The target is ferrous iron transport protein A from Clostridia, or possibly one domain of it: MTDTILPLSQLPNGAAGTIKYLTAQGQVRRHLLDLGLVAGSRIESIRRSPAGDPTAFNIRGAIIALRNEDADQIFITIDKTMEGKNECHR

The starting binder is a 125-residue nanobody: QVQLQESGGGLVQAGGSLRLSCAASGRTSGIDQLGWFRKAPGKEREFVAAINLNDGETYYADSVKGRFAFSRDNAKNTVYLQMNSLKPEDTAVYYCVAIEDDDDDYSGKEPDVYWGQGTQVTVSS

Co-folded model of the target and the binder:
């Protein structure tokens, strides 16, 4: 079973996801990887700037800002809850 | 290997409708997801929509929500994007994308991503 893979630009404010794949290549790809945007890493959308771009993200505890053009080159699965965070299992 | 055939693009007046088709062929049994991106001149490539072929869940960019809708053939290798209430800002080359995600391990193996050649949609004012 496979979760839907979406560009990071589609991660709603306050939501989290897991990085699956980058379509960026060459130097752009290297730069994004250097920011910690590697497969398997969890990323959380914090807040869009007042101008609507860039958006601040939390990746492994670091806050980074990405413009939509970069975020569209990063593919994620969005963390899903069946009805939000209502599970209380230990 | 997967090949994607896009069709349905064209010229339409603002407020009009078009239906894009994306048909996948070749080794298609592993395709988990189909979707659409678009690229307008002078702008970055933009996500439009995606559908998960395993559960039918759909996702849309905010700029197209309520105006664009997926449907699919029961053959499940063809999806359609119904584009209604089209605006000049929807003008772009629309690319179909297929994703095959091998989930037999988690060791950082990236999914296979296939792109179509694109179909032009032009919305005149």
């Amino acid at each position: 079973m496979t979760d839907t893979i979406l560009p990071l630009s589609q991660l709603p404010n306050g939501a989290a996801g897991t990085i699956k794949y980058l379509t960026a290549q060459g130097q752009v790809r290297r730069h994004l990887l250097d920011l910690g945007l590697v497969a398997g890493s969890r990323i959380e959308s914090i807040r869009r700037s007042p101008a609507g771009d860039p958006t601040a993200f939390n990746i492994r505890g670091a806050i980074i800002a990405l413009r939509n053009e970069d975020a569209d080159q990063i593919f994620i699965t969005i963390d899903k809850t069946m009805e939000g965070k209502n599970e209380c299992h230990r | 290997q997967v090949q994607l055939q896009e069709s349905g693009g064209g010229l339409v007046q603002a407020g009009g409708s078009l239906r894009l088709s994306c048909a996948a062929s070749g080794r298609t049994s592993g395709i988990d997801q189909l979707g659409w991106f678009r690229k307008a001149p002078g702008k970055e490539r933009e996500f439009v929509a995606a559908i998960n072929l395993n559960d039918g869940e759909t996702y849309y960019a905010d700029s197209v929500k309520g105006r664009f809708a997926f449907s699919r053939d029961n053959a499940k290798n063809t999806v359609y994007l119904q584009m209604n209430s089209l605006k000049p800002e929807d003008t772009a080359v629309y690319y179909c994308v297929a994703i095959e995600d091998d989930d037999d391990d988690y060791s950082g193996k990236e999914p296979d991503v296939y792109w179509g050649q694109g179909t032009q949609v032009t919305v005149s004012s």

Residues are numbered sequentially along each chain, without an antibody numbering scheme. The site combines the target's N-terminal loop (T2 to P7) with helix residue Q10 and strand residues K20, Y21 and F75. The binder's CDR1 and CDR2 meet the loop, CDR3 spans the loop, K20 and Y21, and framework residues F37 and F47 cover F75, L6, P7 and Q10. All structures and effects reported here come from computational prediction, not from measurement. Each round mutates the parent sequence, meaning the best design so far, and is compared with it.

Round 1 introduces D32Y in CDR1, and the rank is essentially unchanged. The tyrosine keeps the aspartate's contact with target T2 and adds a hydrogen bond to the backbone of target D3. Meanwhile, binder D101 loses its contact with target I5 and its salt bridge to K20, so gain and loss may cancel. The parent sequence is kept.

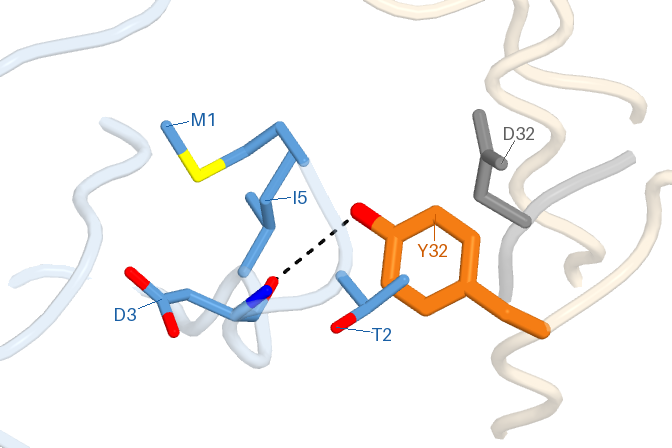
D32Y near target M1, T2, D3 and I5, with the old side chain in gray, the new one in orange and target residues in blue. These views use one predicted model apiece and draw its polar contacts as dashes; some don't hold up in repeat predictions, and the text doesn't count them.

In round 2, D32N/E57D/Y106D/K109E ranks about level with the parent sequence and is not adopted. Position 32 now only grazes target T2, and CDR2 position 57 loses a marginal contact with target K80. CDR3 positions 106 and 109 have no stable partner before or after, so the added negative charge lies largely outside the interface.

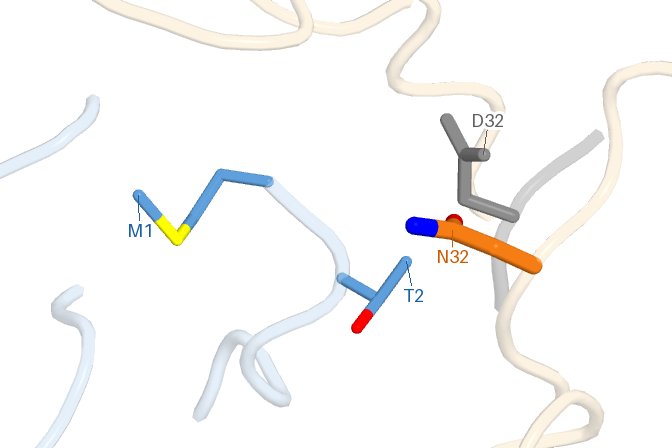
D32N beside target M1 and T2.

Round 3 tests A50R in CDR2, which ranks far worse. The alanine lightly touches target L6, whereas with arginine no reliable complex is predicted. A long, charged side chain probably cannot be accommodated beside this leucine, and alanine stays.

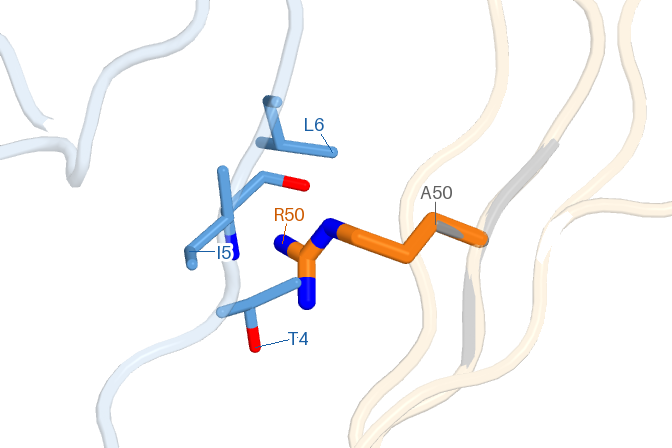
A50R laid onto the parent's pose, with target T4, I5 and L6.

With D101N in round 4, predicted affinity is about the same. This CDR3 residue gives up its salt bridge to target K20 and its contact with T2, but stays against I5 and hydrogen bonds to the D3 backbone. The salt bridge therefore appears replaceable, although the mutation is not kept.

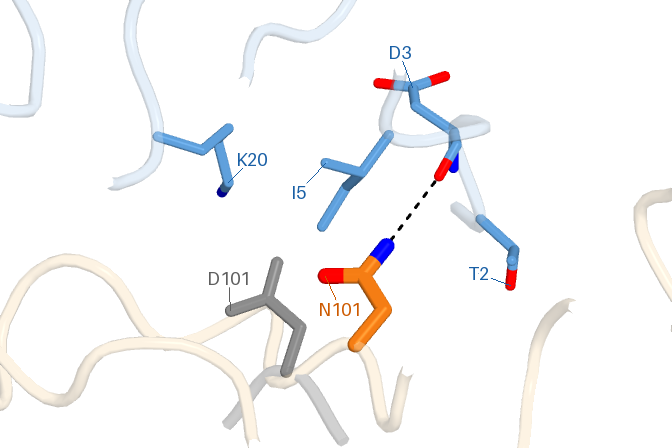
D101N among target T2, D3, I5 and K20.

Round 5 makes N54D in CDR2, and predicted binding is stronger. The asparagine only brushes target T2, while the aspartate hydrogen bonds to both its backbone and its side chain. A carboxylate is a good acceptor for backbone NH and threonine hydroxyl groups, which plausibly explains the gain. The backbone of binder Y60 also forms a hydrogen bond to target Q10. N54D enters the parent sequence.

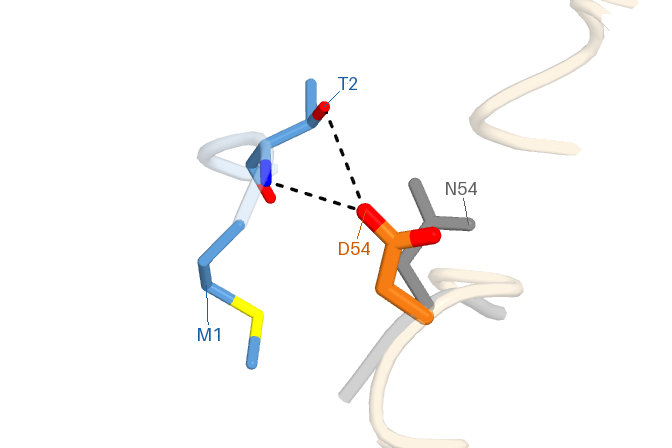
N54D beside target M1 and T2.

In round 6, D101Y is strongly disfavored by the calculation. The tyrosine lies against target T2 and I5 and hydrogen bonds to the D3 backbone, but the K20 salt bridge is gone. Binder F47 gains contact with target Q10, while three pairings disappear: binder Y60 with target Q10, I99 with Y21, and P111 with K20. Since asparagine gives up the salt bridge at no evident cost, these wider shifts are the likelier cause. D101 is retained.

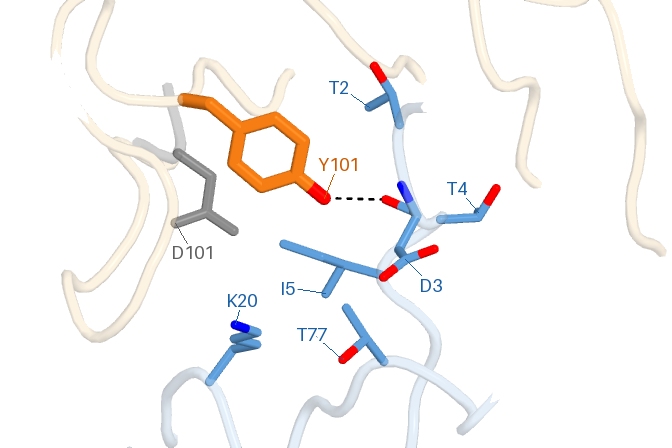
D101Y with target T2, D3, T4, I5, K20 and T77.

Round 7 combines Q33L/D55V/I99W/G108F and ranks far lower, with no dependable binding mode. In the parent sequence, binder Q33 hydrogen bonds to the backbone of target I5, and I99 contacts I5 and Y21. Binder G108 grazes target A39, and D55 has no steady partner. Leucine cannot make the glutamine's hydrogen bond and tryptophan may crowd the space that isoleucine fills, but no single mutation can be blamed. All four are dropped.

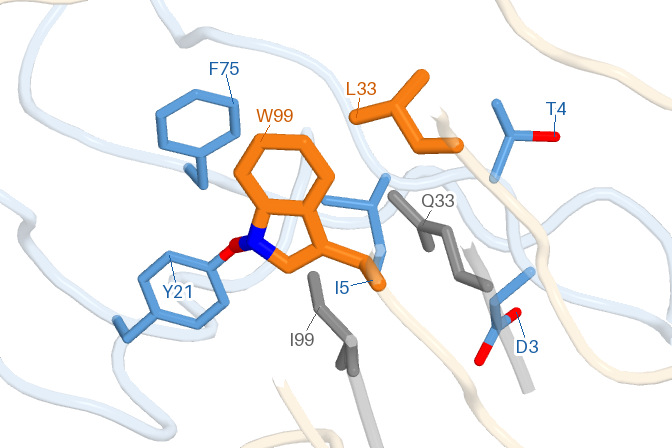
I99W and Q33L with target D3, T4, I5, Y21 and F75.

Round 8 tests Y106D alone, and predicted affinity is lower. Neither residue at this CDR3 position makes a lasting contact with the target, so the contacts do not explain the decline. The parent sequence is unchanged.

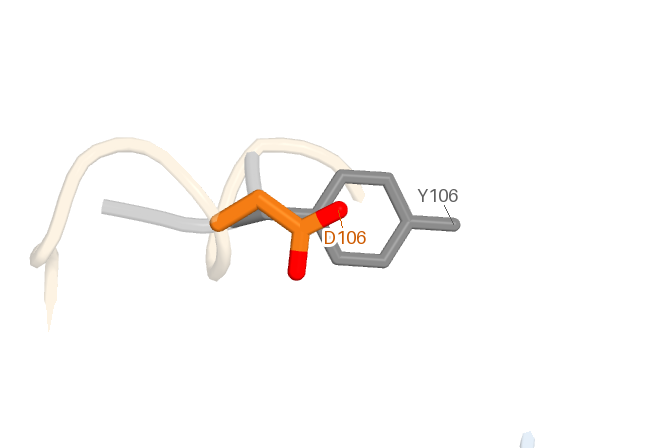
Y106D, with the old binder laid onto the new pose and no target residue close enough to draw.

In round 9, Q33N/L34M/E57D/Y106D ranks better. Only position 33, in CDR1, touches the target. Glutamine contacts I5 and hydrogen bonds to its backbone, while the shorter asparagine bonds to the backbones of both D3 and I5 and rests against T4 and I5. An amide can both donate and accept, which suits an exposed stretch of main chain.

The framework also engages further: the backbones of binder R45 and F47 hydrogen bond to target Q73 and D72, respectively, and F47 gains contact with Q10. Binder D54 loses its bond to the target T2 side chain, Y60 its bond to Q10, and I99 its contact with Y21. Q33N is a plausible contributor, but it is not isolated. All four mutations are carried forward, including Y106D, which is disfavored alone.

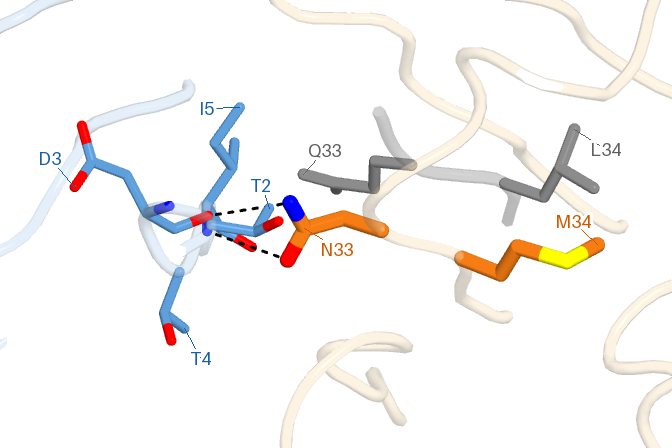
Q33N and L34M with target T2, D3, T4 and I5.

Round 10 introduces N33R, and predicted binding is much weaker. The asparagine's hydrogen bonds to the target D3 and I5 backbones have no counterpart, because the variant cannot be placed reliably on the target. Arginine is probably too long for this close approach to the main chain, and N33 stays.

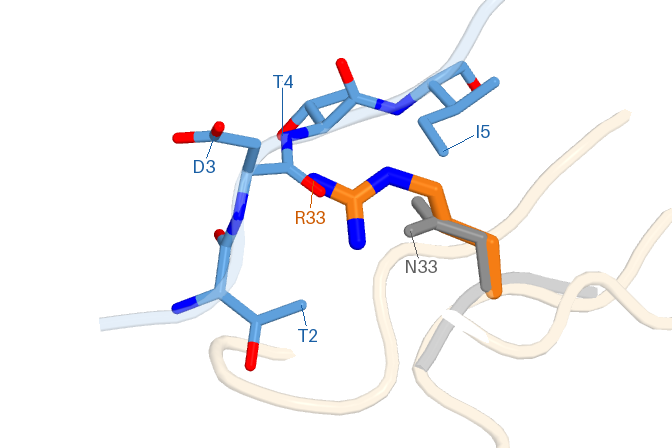
N33R laid onto the parent's pose, with target T2, D3, T4 and I5.

V113L, the CDR3 mutation of round 11, ranks worse and is discarded. Leucine contacts target Y21 and F75 just as valine does, but binder N33 loses contact with target T4 and binder R45 loses its hydrogen bond to Q73. The larger side chain may displace the binder from its seat on the two aromatic rings.

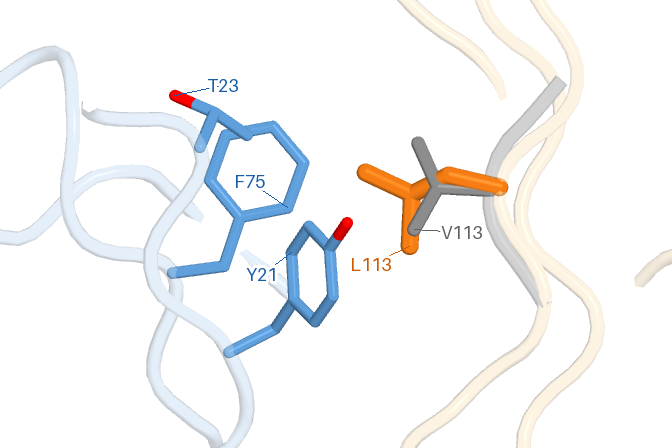
V113L with target Y21, T23 and F75.

In round 12, D32S leaves predicted affinity essentially unchanged and is not adopted. Aspartate rests against target T2, which serine hardly reaches. Together with the tyrosine and asparagine results, this suggests that the contact at position 32 contributes little.

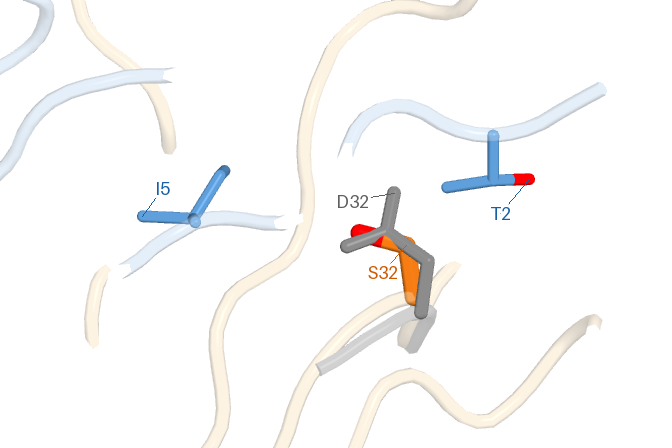
D32S with target T2 and I5.

Round 13 combines A50V/N52S/D101G/V113L, which is heavily disfavored by the calculation and yields no credible complex. In the parent sequence, binder A50 grazes target L6, N52 hydrogen bonds to T4 and the T2 backbone, D101 meets I5 and K20, and V113 contacts Y21 and F75. V113L is already unfavorable alone, but the shares of the other three cannot be separated. None is kept.

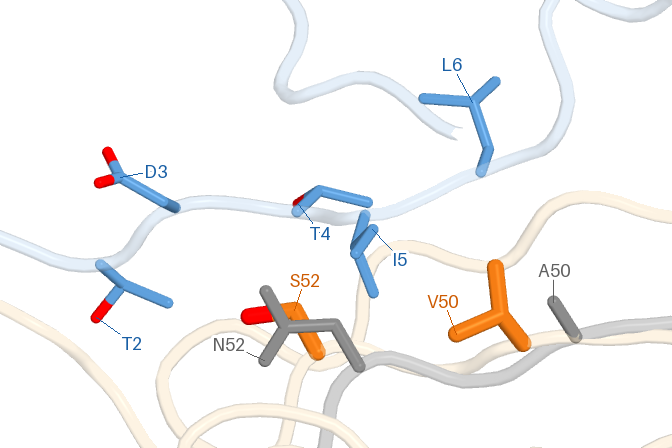
N52S and A50V with target T2, D3, T4, I5 and L6.

With V113A in round 14, predicted binding is weaker. Alanine loses target F75 and only skims Y21. Binder R45 and D54 lose their hydrogen bonds to target Q73 and the T2 backbone, and binder D101 leaves I5. Both a larger and a smaller side chain thus rank below valine, which seems to match the available space and is retained.

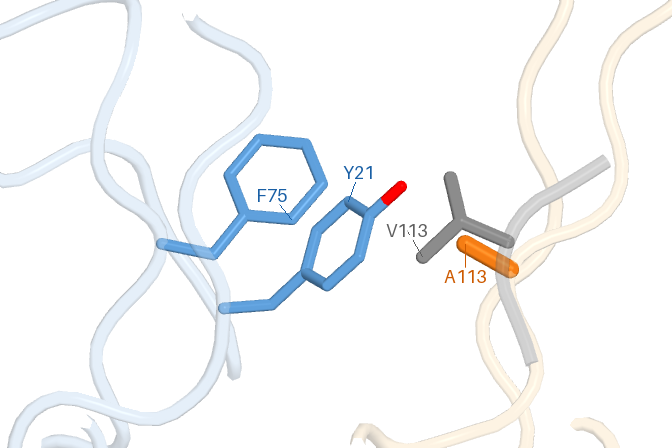
V113A with target Y21 and F75.

Round 15 tests D101Y on the current parent sequence, where it ranks higher. Aspartate contacts target I5 and forms the K20 salt bridge, whereas tyrosine now lies against D3, I5 and K20 and hydrogen bonds to K20. Binder W115 gains contact with target T23, and binder E110 loses Y21. An aromatic ring can cover the lysine's aliphatic stem while a polar bond is preserved, an arrangement absent in round 6. The two parents differ only by the round 9 mutations, which presumably position the tyrosine differently. D101Y joins the parent sequence.

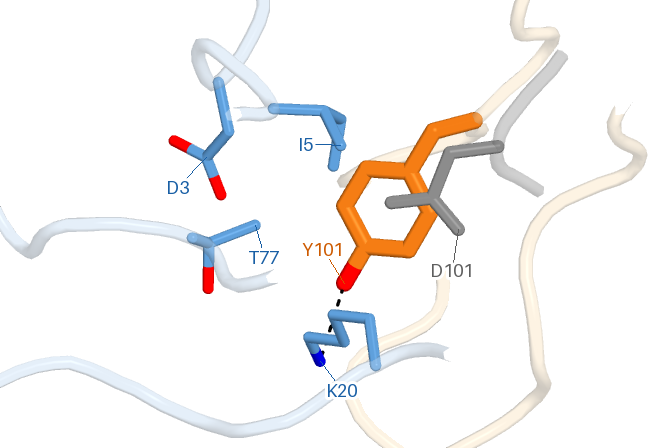
D101Y with target D3, I5, K20 and T77.

In round 16, D32N/N33Q/Y101D/D112E ranks far worse and is rejected. Binder Q33 keeps only its interactions with target I5, and D101 touches I5 without restoring the K20 salt bridge. Positions 32 and 112 make no stable contact. Binder P111 gains target I5, but N52 loses its packing against T4, D54 against T2, and V113 against F75. The reversions at 33 and 101 are the likeliest causes, although neither is isolated here.

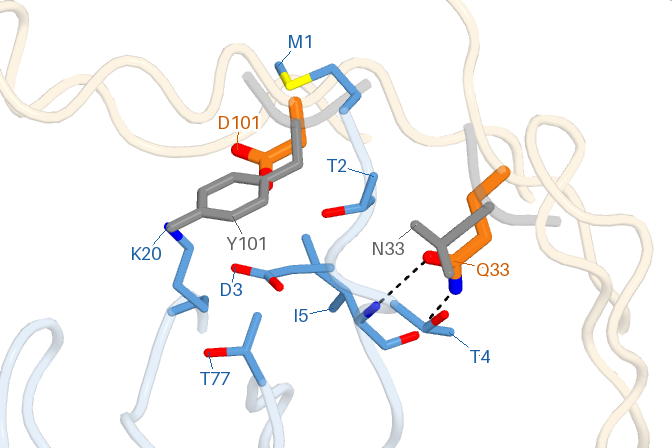
Y101D and N33Q with target M1, T2, D3, T4, I5, K20 and T77.

Round 17 makes M34T/N52L/Y101D/G108L, and predicted affinity is much lower, with no well-defined pose. Leucine cannot reproduce the hydrogen bonds from binder N52 to target T2 and T4, and Y101D removes the ring that covers D3, I5 and K20. Positions 34 and 108 have no steady target contact in the parent sequence. Individual effects are unresolved, and the set is discarded.

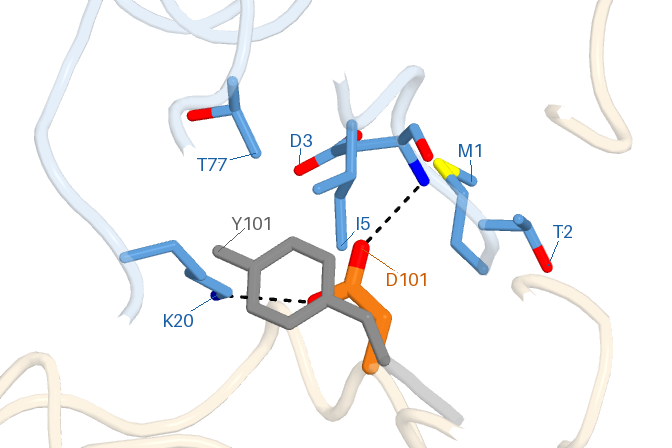
Y101D with target M1, T2, D3, I5, K20 and T77.

N52H, in round 18, ranks about the same as the parent sequence. Histidine preserves the asparagine's hydrogen bonds to target T4 and the T2 backbone, adds one to the T2 side chain and contacts D3. Binder D54 also regains its bond to T2. Imidazole appears able to stand in for the amide, but the extra contacts bring no predicted gain, and N52 stays.

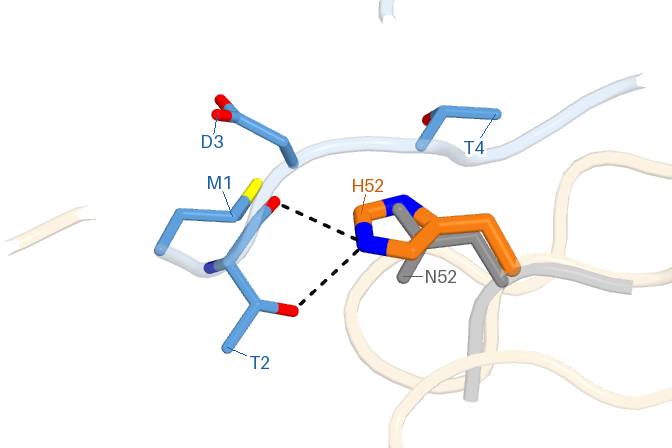
N52H with target M1, T2, D3 and T4.

The best design is that of round 15, which carries Q33N/L34M/N54D/E57D/D101Y/Y106D. It ranks far better than the starting binder, and its interface is predicted with confidence.

Its sequence is: QVQLQESGGGLVQAGGSLRLSCAASGRTSGIDNMGWFRKAPGKEREFVAAINLDDGDTYYADSVKGRFAFSRDNAKNTVYLQMNSLKPEDTAVYYCVAIEYDDDDDSGKEPDVYWGQGTQVTVSS

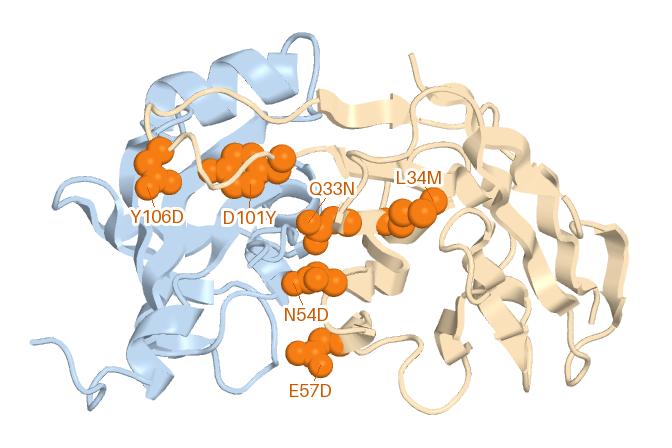
The final complex, with the target in pale blue, the binder in pale orange and side chains that differ from the start as orange spheres.

Against this target, the predictions favor compact polar side chains along the N-terminal loop from T2 to I5: asparagine at binder position 33, asparagine or histidine at 52, and aspartate at 54. Tyrosine at 101 is favored for covering target I5 and K20, but only in the background containing the round 9 mutations. Target Y21 and F75 suit a hydrophobic surface, with valine preferred at binder position 113 and support from F37, I99, P111 and W115. Binder F47 and Y59 cover target residues between T4 and Q10, and the backbones of binder R45 and F47 bond to target Q73 and D72, although these framework and flanking positions are not varied.

Position 32 tolerates several side chains without benefit. The calculation disfavors arginine at 33 or 50, leucine or alanine at 113, and the tested combinations that put leucine in place of the hydrogen-bonding residue at 33 or 52. Because the effect of D101Y reverses between backgrounds, a mutation is best reassessed whenever the surrounding interface changes.